Designing an antibody Fv against a copper amine oxidase-like N-terminal domain

Our target was a copper amine oxidase-like N-terminal domain-containing protein from a Bacillota bacterium, possibly just one domain of it. The site spanned several strands, their neighbouring loops and an arginine on a helix.

The target sequence was: MGVSLTAATKKLFVPARAAFEAKGAAVSFDAADPKNPVLVARKGATEIRVPINTNLAYVNGTAVELDGVAVFTGSGTTYVPQSAVDLIA

The starting Fv was: VH: DVQLVESGGGLVQPGGSLRLSCTVSGISISNKGFTWVRQAPGKGLEYIGYIYNSEFIEYADSVKGRFTISKDTSKNTVYLQMNSLRAEDTAVYYCARLYDYAGALGLWGQGTLVTVSS VL: DIQMTQSPSTLSASVGDRVTITCQSSQNLYSNSFLSWYQQKPGKAPKLLIYWASYLESGVPSRFSGSGSGTEFTLTISSLQPDDFATYYCAGAWEGSPRTFGQGTKLEIK

This is the structural model for those sequences.
């Protein structure tokens, strides 16, 4: 891997694609509004939408407050709070 | 208007240390991502690292273990501490703000030159 | 690591020409890969032109456009102006690799 995270970063945030895929969800991004990109994770009938730079997730349209902010990094990795990933059963 | 101003560049010997500052005006650096990018003379751009806050920091492998990025929100400044400097670290160093919506470097400082030479 | 390869390295063109610069990535850039284009003039910092491969940054003239997906991306200037001669860089951003810039394309006006 060409980039490294601090230990503190690993505790608070997880790499979104890897974490959701480990739970069997498919990950994509919705940038229909280019100023408000949304990470999308789907597993079965469940869709999780996480707007970047927010502390919100939407589980099939129902808002859930996260305990952290979803972010892009300079390397392009998307990080989300573990609580977002935990929304997948 | 928003500005990023790098400072602290200069001439340093191999093995030496130097701290660069990126002072930001016009916006708070709180909850915003900033990168360091360098450009060796006559060469292209190279990603160095990224900071969102003290708990969310990323480094390119080429500088990991030698460079440290930090942020002082009370001074609205991002720092690059460079240790164990080598000749190949000679470059203009830019700080740049990552625009969250773009995942891209939307605002850049004018750079500060670091020359590592015997 | 991911490599971004630009072509051509140098391009000479006249005012009014349509020019195209190509950027190829060594890996497929999926929807979460933030392909962006930058303009850099001598002695100046880079300036963001295009993000998400095709979205024009605020304040950038509409003669600039971007396209592409997967491994091949292009920057097009539809009618070259004197202010457009500069060096252009693409940059790929995706998970697990450092943001990587192409080597640059120097656009010279004949």
């Amino acid at each position: 891997m060409g980039v490294s995270l601090t230990a503190a970063t690993k505790k608070l945030f997880v790499p979104a694609r890897a974490a959701f895929e480990a739970k069997g969800a498919a990950v994509s991004f919705d940038a229909a509004d280019p100023k408000n990109p949304v990470l999308v994770a789907r597993k079965g009938a469940t869709e999780i939408r996480v707007p970047i730079n927010t502390n919100l997730a939407y589980v099939n349209g129902t808002a859930v407050e996260l305990d952290g902010v979803a972010v892009f990094t300079g390397s392009g990795t998307t990080y989300v709070p573990q609580s977002a990933v935990d929304l997948i059963a | 208007d928003v500005q990023l101003v790098e400072s602290g560049g200069g001439l340093v010997q191999p093995g030496g240390s130097l701290r660069l500052s990126c002072t930001v005006s016009g916006i708070s650096i709180s909850n915003k991502g900033f990168t360091w990018v360098r450009q060796a003379p006559g060469k292209g751009l190279e990603y160095i690292g990224y900071i969102y806050n003290s708990e969310f920091i990323e480094y390119a492998d080429s500088v990991k273990g030698r460079f440290t990025i930090s942020k002082d929100t009370s001074k609205n400044t991002v720092y690059l501490q460079m240790n164990s400097l080598r000749a190949e670290d000679t470059a203009v160093y830019y700080c740049a703000r990552l625009y969250d919506y773009a995942g891209a470097l939307g605002l850049w400082g004018q750079g500060t030159l670091v020359t590592v030479s015997s | 690591d991911i490599q971004m390869t630009q072509s051509p390295s140098t391009l000479s063109a006249s005012v009014g020409d349509r020019v195209t610069i190509t950027c190829q990535s060594s890996q497929n850039l999926y929807s979460n890969s933030f392909l962006s284009w930058y303009q850099q003039k001598p002695g100046k910092a880079p300036k963001l032109l295009i993000y998400w491969a095709s979205y024009l940054e605020s304040g950038v003239p509409s003669r600039f456009s971007g396209s592409g997906s997967g491994t091949e991306f292009t920057l097009t200037i539809s009618s070259l102006q004197p202010d457009d001669f500069a060096t252009y860089y693409c940059a790929g951003a995706w998970e697990g690799s450092p943001r990587t810039f192409g080597q640059g394309t120097k656009l010279e006006i004949k």

Every structure and every effect on binding was computed, and none was measured. Binder residues carry the label VH or VL, and unlabelled residues belong to the target. Numbering is sequential along each chain, with no antibody scheme applied. Each round began from the best design so far, the parent.

Round 1. We began with VH tyrosine 50 to histidine, VL serine 97 to aspartate and VL proline 98 to alanine. Neither parent nor variant was predicted to bind better, so the parent stayed. Histidine lay against Thr73 and Gly74 as tyrosine had, while its hydrogen bond moved from the backbone of Phe72 to that of Gly74. The two VL positions only grazed the target, before and after.

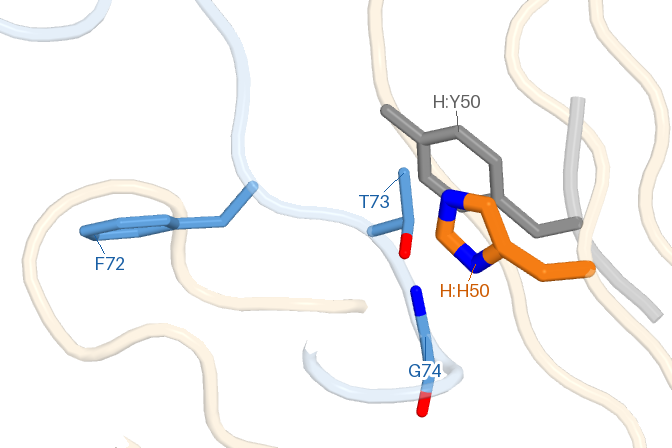
VH tyrosine 50 to histidine, with the old side chain gray, the new one orange, and target Phe72, Thr73 and Gly74 blue. Dashes in these pictures mark polar contacts in a single prediction; the discussion ignores those that don't recur across predictions.

Round 2. With VL alanine 93 to leucine, VL glutamate 95 to aspartate and VL arginine 99 to proline, predicted binding was stronger than in the parent. Alanine had hardly reached the target, whereas leucine settled against Phe72, Ser75 and Gly76. The shorter acid kept the salt bridge to Arg17 and added a hydrogen bond to Thr77. Together these may have outweighed the loss of arginine's hydrogen bond to the Gly74 backbone. All three changes were carried forward.

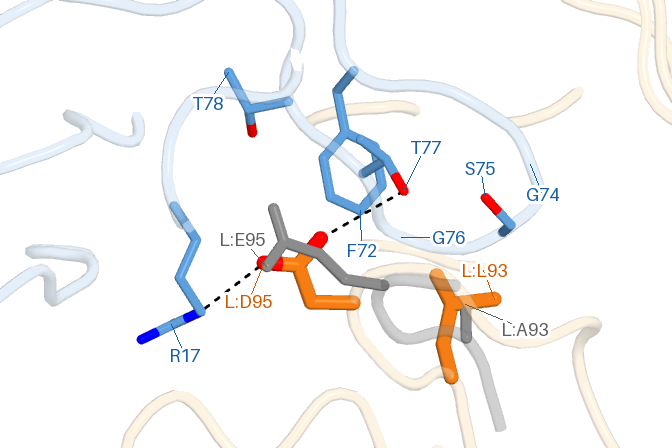
VL glutamate 95 to aspartate and VL alanine 93 to leucine, with target Arg17, Phe72, Gly76 and Thr77.

Round 3. Next came VH tyrosine 50 to glutamine, VL tyrosine 30 to arginine and VL aspartate 95 to tyrosine. The computed verdict was a large loss. No reliable pose emerged, so the new contacts were unknown. Removing Arg17's acidic partner while putting a positive charge nearby was one plausible cause, and losing the ring against Thr73 and Gly74 was another.

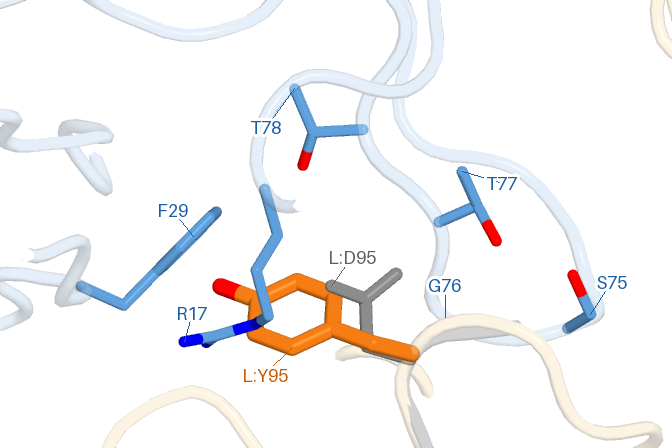
VL aspartate 95 to tyrosine, laid onto the parent's pose near target Arg17 and Thr77.

Round 4. Between the parent and a variant with VH phenylalanine 56 to histidine and VL asparagine 32 to aspartate, the better predicted binder was the parent. Histidine still met Phe13 and Tyr79, though its polar ring may have suited that aromatic patch less. Neither residue at VL 32 made steady contact. Elsewhere, hydrogen bonds from VH Tyr101 to Lys35 and VL Gly96 to Ser75 disappeared.

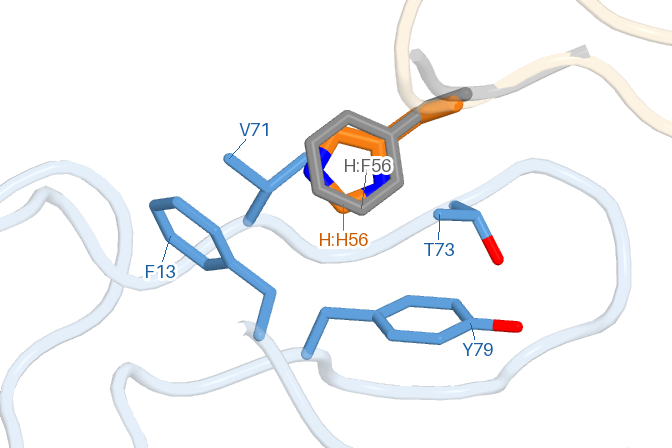
VH phenylalanine 56 to histidine, with target Phe13, Val71 and Tyr79.

Round 5. With VL tyrosine 30 to asparagine and VL aspartate 95 to glutamate, modelled binding was weaker than in the parent. Tyrosine had rested on Arg17, but asparagine found no lasting partner, and VL Phe34 came away from Phe29. Since glutamate preserved the salt bridge, lost aromatic packing seemed the likelier cause.

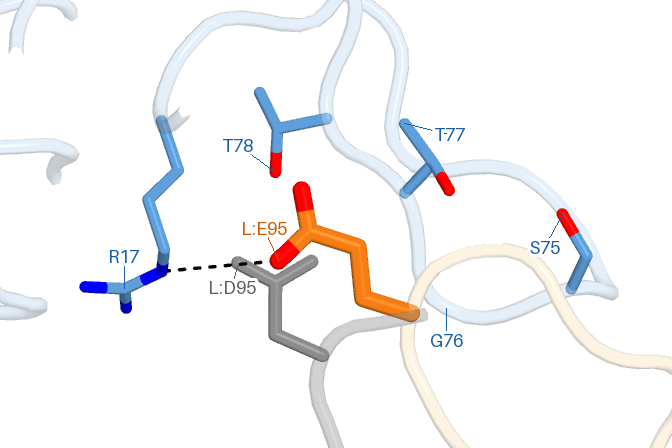
VL aspartate 95 to glutamate, with target Arg17, Gly76 and Thr77.

Round 6. For VL glycine 96 to serine alone, the computed verdict was a gain, and the variant became the parent. The backbone hydrogen bond to Thr77 remained and the one to Ser75 vanished, so the contacts did not explain the improvement. Serine, being less flexible than glycine, may have steadied the loop.

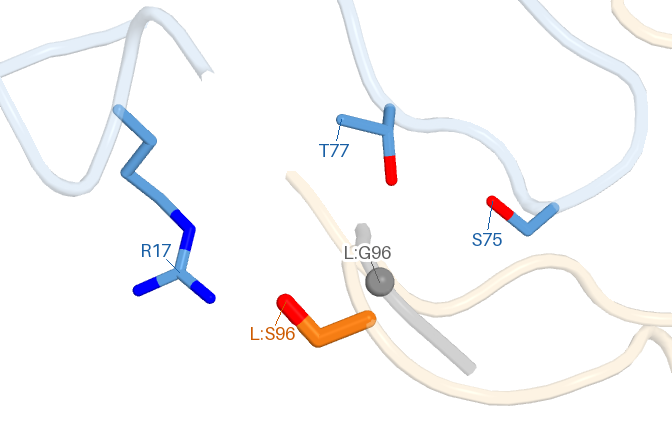
VL glycine 96 to serine, with target Arg17, Ser75 and Thr77.

Round 7. This variant combined VL serine 31 to aspartate, VL leucine 93 to alanine and VL aspartate 95 to glutamate. Of the two designs, the parent was predicted to bind far better. Both new acids formed salt bridges with Arg17, but alanine gave up leucine's packing on Phe72 and Gly76, and glutamate lacked the hydrogen bond to Thr77. An extra charge pair apparently could not make up for a poorer fit.

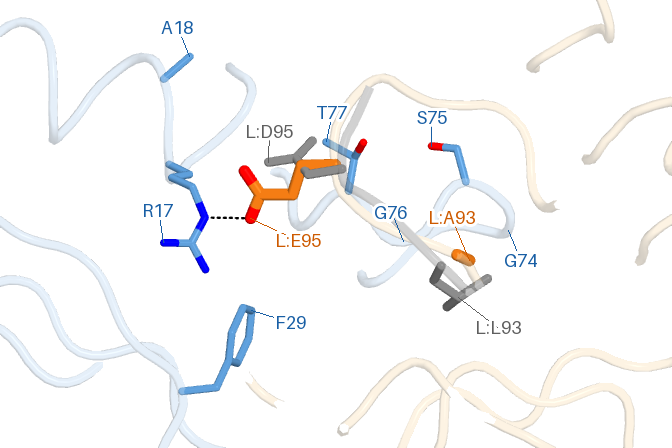
VL aspartate 95 to glutamate and VL leucine 93 to alanine, with target Arg17, Gly76 and Thr77.

Round 8. With VH tyrosine 50 to isoleucine, VL phenylalanine 34 to leucine and VL serine 96 to arginine, predicted binding was far weaker than in the parent. The variant could not be placed with confidence. It had given up one ring against Thr73 and Gly74 and another against Phe29 and Phe72, and added positive charge near Arg17. Any of these could have contributed.

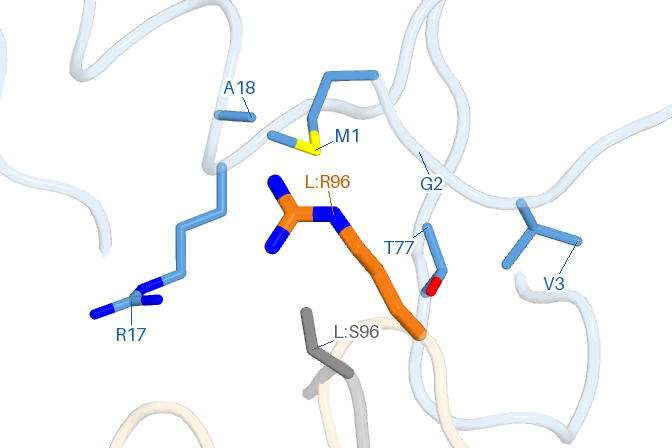
VL serine 96 to arginine, with target Val3, Arg17 and Thr77.

Round 9. Then came VL serine 96 to glycine and VL proline 99 to methionine. The computed verdict was a large loss. Backbone hydrogen bonds to Ser75 and Gly74 appeared, but proline's packing on those residues went, as did hydrogen bonds elsewhere to Lys35 and Ala31. Glycine undid the change from round 6, and both substitutions may have loosened the loop.

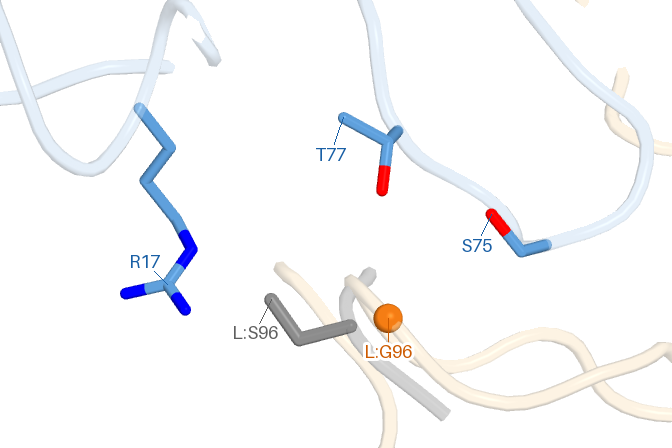
VL serine 96 to glycine, with target Arg17, Ser75 and Thr77.

Round 10. Set against VH tyrosine 50 to methionine, VH tyrosine 52 to lysine and VL tyrosine 55 to tryptophan, the parent was by far the better predicted binder. Its two VH tyrosines had covered the stretch from Val71 to Gly74, while VL Tyr55 touched Pro34 and hydrogen-bonded to the Ala31 backbone. The variant's pose was too uncertain to show which change mattered.

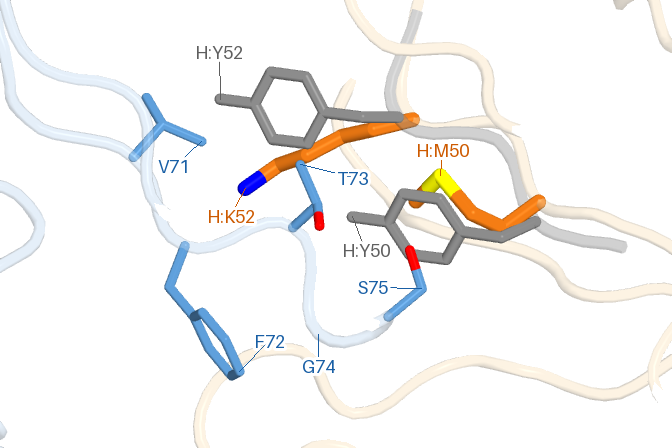
VH tyrosine 50 to methionine and VH tyrosine 52 to lysine, with target Val71 through Ser75.

Round 11. With VH phenylalanine 56 to leucine and VL aspartate 95 to tyrosine, binding was expected to be weaker than in the parent. Leucine kept the contacts with Phe13, Val71 and Tyr79. Tyrosine leaned on Arg17 and hydrogen-bonded to the Ala18 backbone, but gave up the salt bridge and the bond to Thr77, probably a poor trade. VH Tyr50 also lost its hydrogen bond to Phe72.

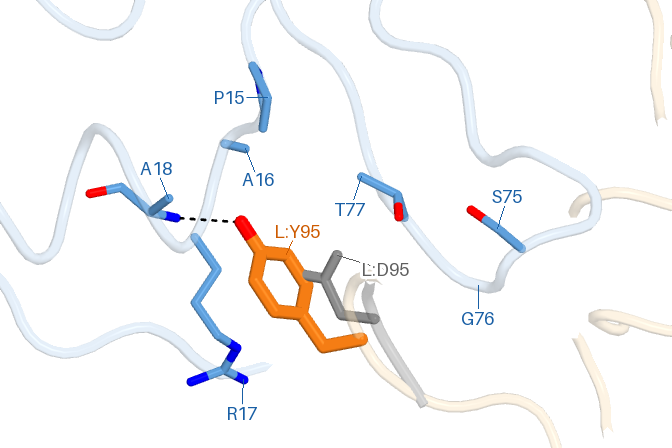
VL aspartate 95 to tyrosine, with target Arg17, Ala18 and Thr77.

Round 12. For VL phenylalanine 34 to leucine alone, the computed verdict was a loss. Phenylalanine had spanned Phe29 and Phe72, whereas leucine reached only Phe72. New hydrogen bonds from VL Ser96 to Ser75 and Thr77 did not compensate. This suggested that the position needed the reach of a ring as well as hydrophobicity.

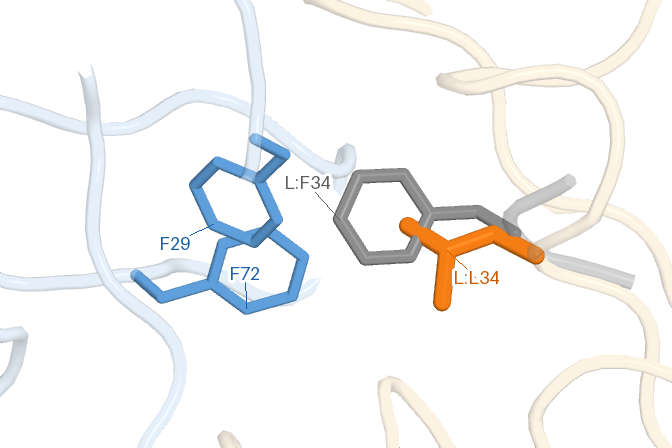
VL phenylalanine 34 to leucine, with target Phe29 and Phe72.

Round 13. Here the changes were VH aspartate 100 to glutamine, VL asparagine 32 to histidine and VL tyrosine 55 to isoleucine. Neither design was the better predicted binder, and the parent stayed. Glutamine dropped a hydrogen bond to Asn53, but VH Tyr52 supplied one. Histidine exchanged a bond to the Phe29 backbone for packing on Arg17 and Phe29. Isoleucine lost touch with Ala31 and Pro34, and VH Tyr101 left Lys35 for Pro34. Gains and losses seemed to cancel.

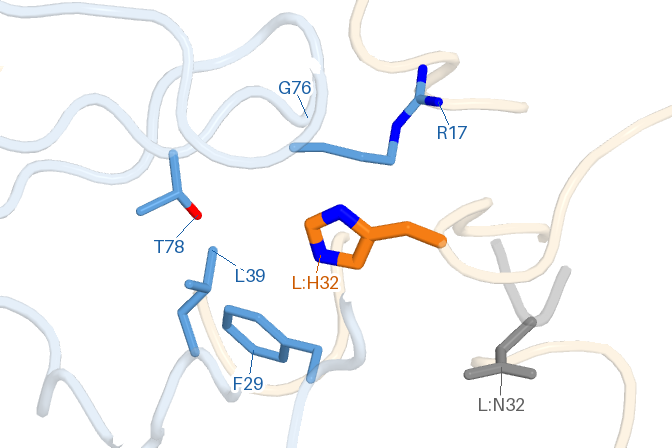
VL asparagine 32 to histidine near target Arg17 and Phe29, with the parent laid onto the new pose.

Round 14. With VH glutamate 58 to glutamine alone, predicted binding was far weaker than in the parent. Glutamate had hydrogen-bonded to Thr73 and to both the side chain and backbone of Ser75. The variant gave no trustworthy pose to inspect. Glutamine is similar in size, but it removes the charge and replaces an acceptor with a donor, which probably disrupted that network.

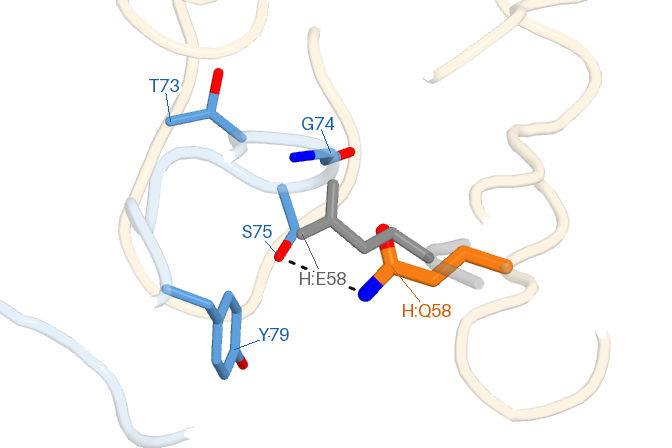
VH glutamate 58 to glutamine, with target Thr73, Gly74, Ser75 and Tyr79.

Round 15. For VH glutamate 55 to arginine with VL aspartate 95 to lysine, the computed verdict was a large loss. The variant's placement was uncertain. VH Glu55 had made no steady contact, so suspicion fell mainly on the lysine, which replaced Arg17's salt-bridge partner with a like charge.

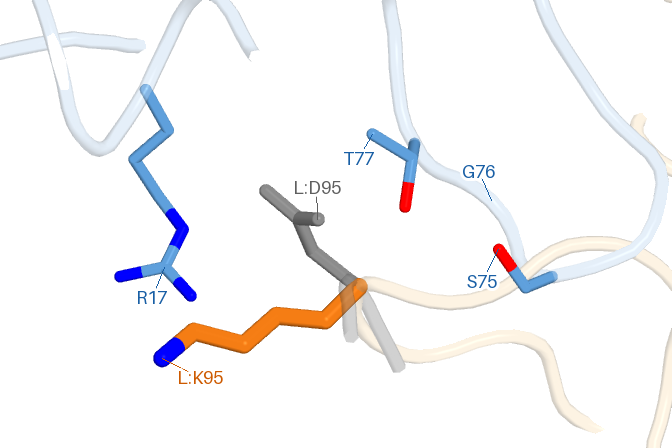
VL aspartate 95 to lysine, laid onto the parent's pose near target Arg17 and Thr77.

Round 16. Between the parent and a variant with VL tyrosine 30 to tryptophan and VL serine 97 to isoleucine, the better predicted binder was the variant. Tryptophan kept tyrosine's contacts with Arg17 and Phe29, extended onto Val27, Ser28 and Gly76, and hydrogen-bonded to the Gly76 backbone. Isoleucine, like serine, only brushed Ser75. The larger ring offered a plausible explanation, though neither change was tested alone. Both were carried forward.

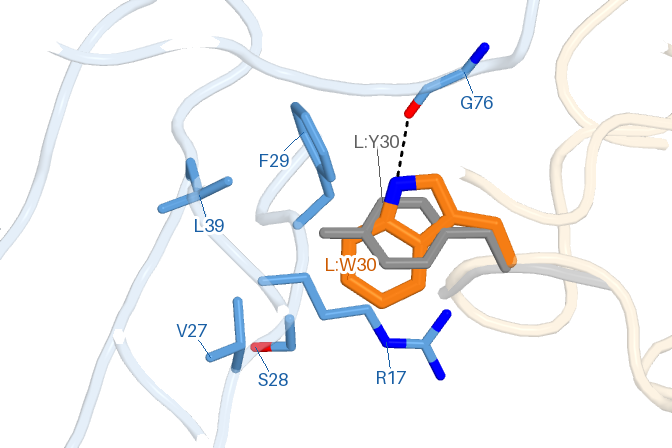
VL tyrosine 30 to tryptophan, with target Arg17, Val27, Ser28, Phe29 and Gly76.

Round 17. With VL tryptophan 30 to lysine and VL aspartate 95 to histidine, modelled binding was far weaker than in the parent. Lysine held none of tryptophan's contacts. Histidine bonded through its backbone to Ser75 and Thr77 but did not engage Arg17. That arginine thus lost an aromatic neighbour and a countercharge together, which likely accounted for much of the drop.

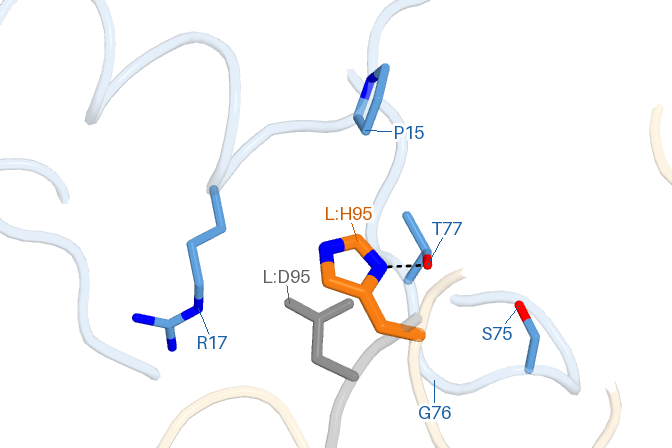
VL aspartate 95 to histidine, with target Arg17, Ser75 and Thr77.

Round 18. For VL serine 31 to isoleucine with VL leucine 93 to asparagine, the computed verdict was a large loss. Isoleucine gained packing on Ser28 and Phe29, but asparagine kept only Gly76, losing Phe72 and Ser75. VL Trp30 also lost its hydrogen bond to Gly76. As in round 7, leucine seemed important, although both rounds changed VL 31 too.

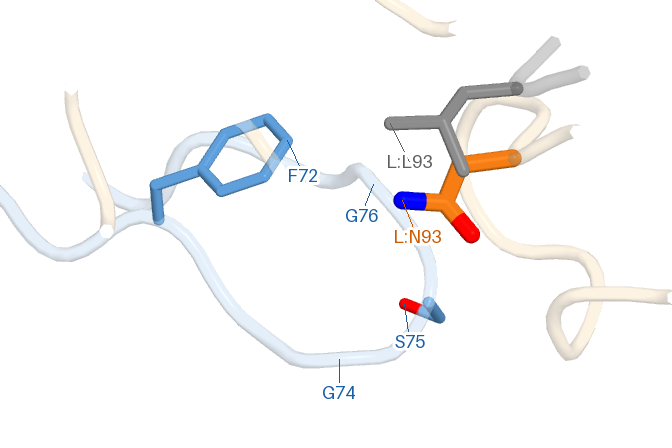
VL leucine 93 to asparagine, with target Phe72, Ser75 and Gly76.

The best design came from round 16. It had a confidently modelled interface and was predicted to bind far better than the start. VH was unchanged, while VL had acquired tryptophan 30, leucine 93, aspartate 95, serine 96, isoleucine 97 and proline 99.

Its sequence was: VH: DVQLVESGGGLVQPGGSLRLSCTVSGISISNKGFTWVRQAPGKGLEYIGYIYNSEFIEYADSVKGRFTISKDTSKNTVYLQMNSLRAEDTAVYYCARLYDYAGALGLWGQGTLVTVSS VL: DIQMTQSPSTLSASVGDRVTITCQSSQNLWSNSFLSWYQQKPGKAPKLLIYWASYLESGVPSRFSGSGSGTEFTLTISSLQPDDFATYYCAGLWDSIPPTFGQGTKLEIK

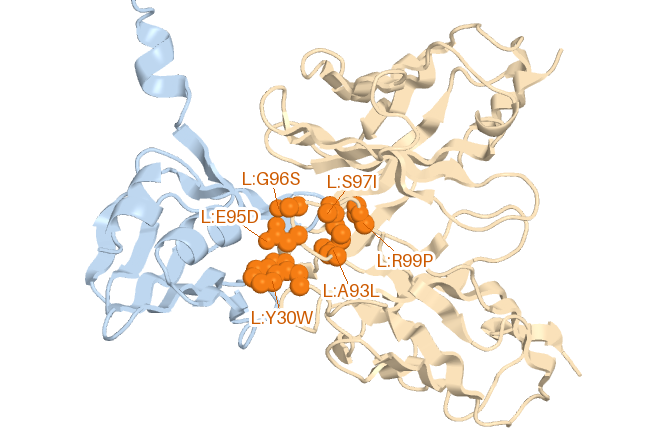
The final complex, with the target pale blue, the binder pale orange and side chains that differ from the start as orange spheres.

So what did this target want? Along Val71 to Thr77, the predictions favored close packing and well-placed hydrogen bonds: VH Glu58 at Thr73 and Ser75, a hydrogen-bonding ring at VH 50, and hydrophobic VL Leu93 against Phe72. They favored VL Phe34 spanning Phe29 and Phe72, and VH Phe56 on Phe13 and Tyr79. Around Arg17, they favored a short acid at VL 95 and a broad aromatic ring at VL 30, with VL Ser96 and VL Pro99 perhaps steadying their loop. Single changes supported VH Glu58, VL Phe34 and VL Ser96, while the other preferences were inferred from combinations.

The predictions argued against neutralizing VH Glu58, removing the acid or adding positive charge beside Arg17, and making the packing residues at VL 30, 34 and 93 smaller or more polar. Extra hydrogen bonds or salt bridges elsewhere did not reliably repay those losses.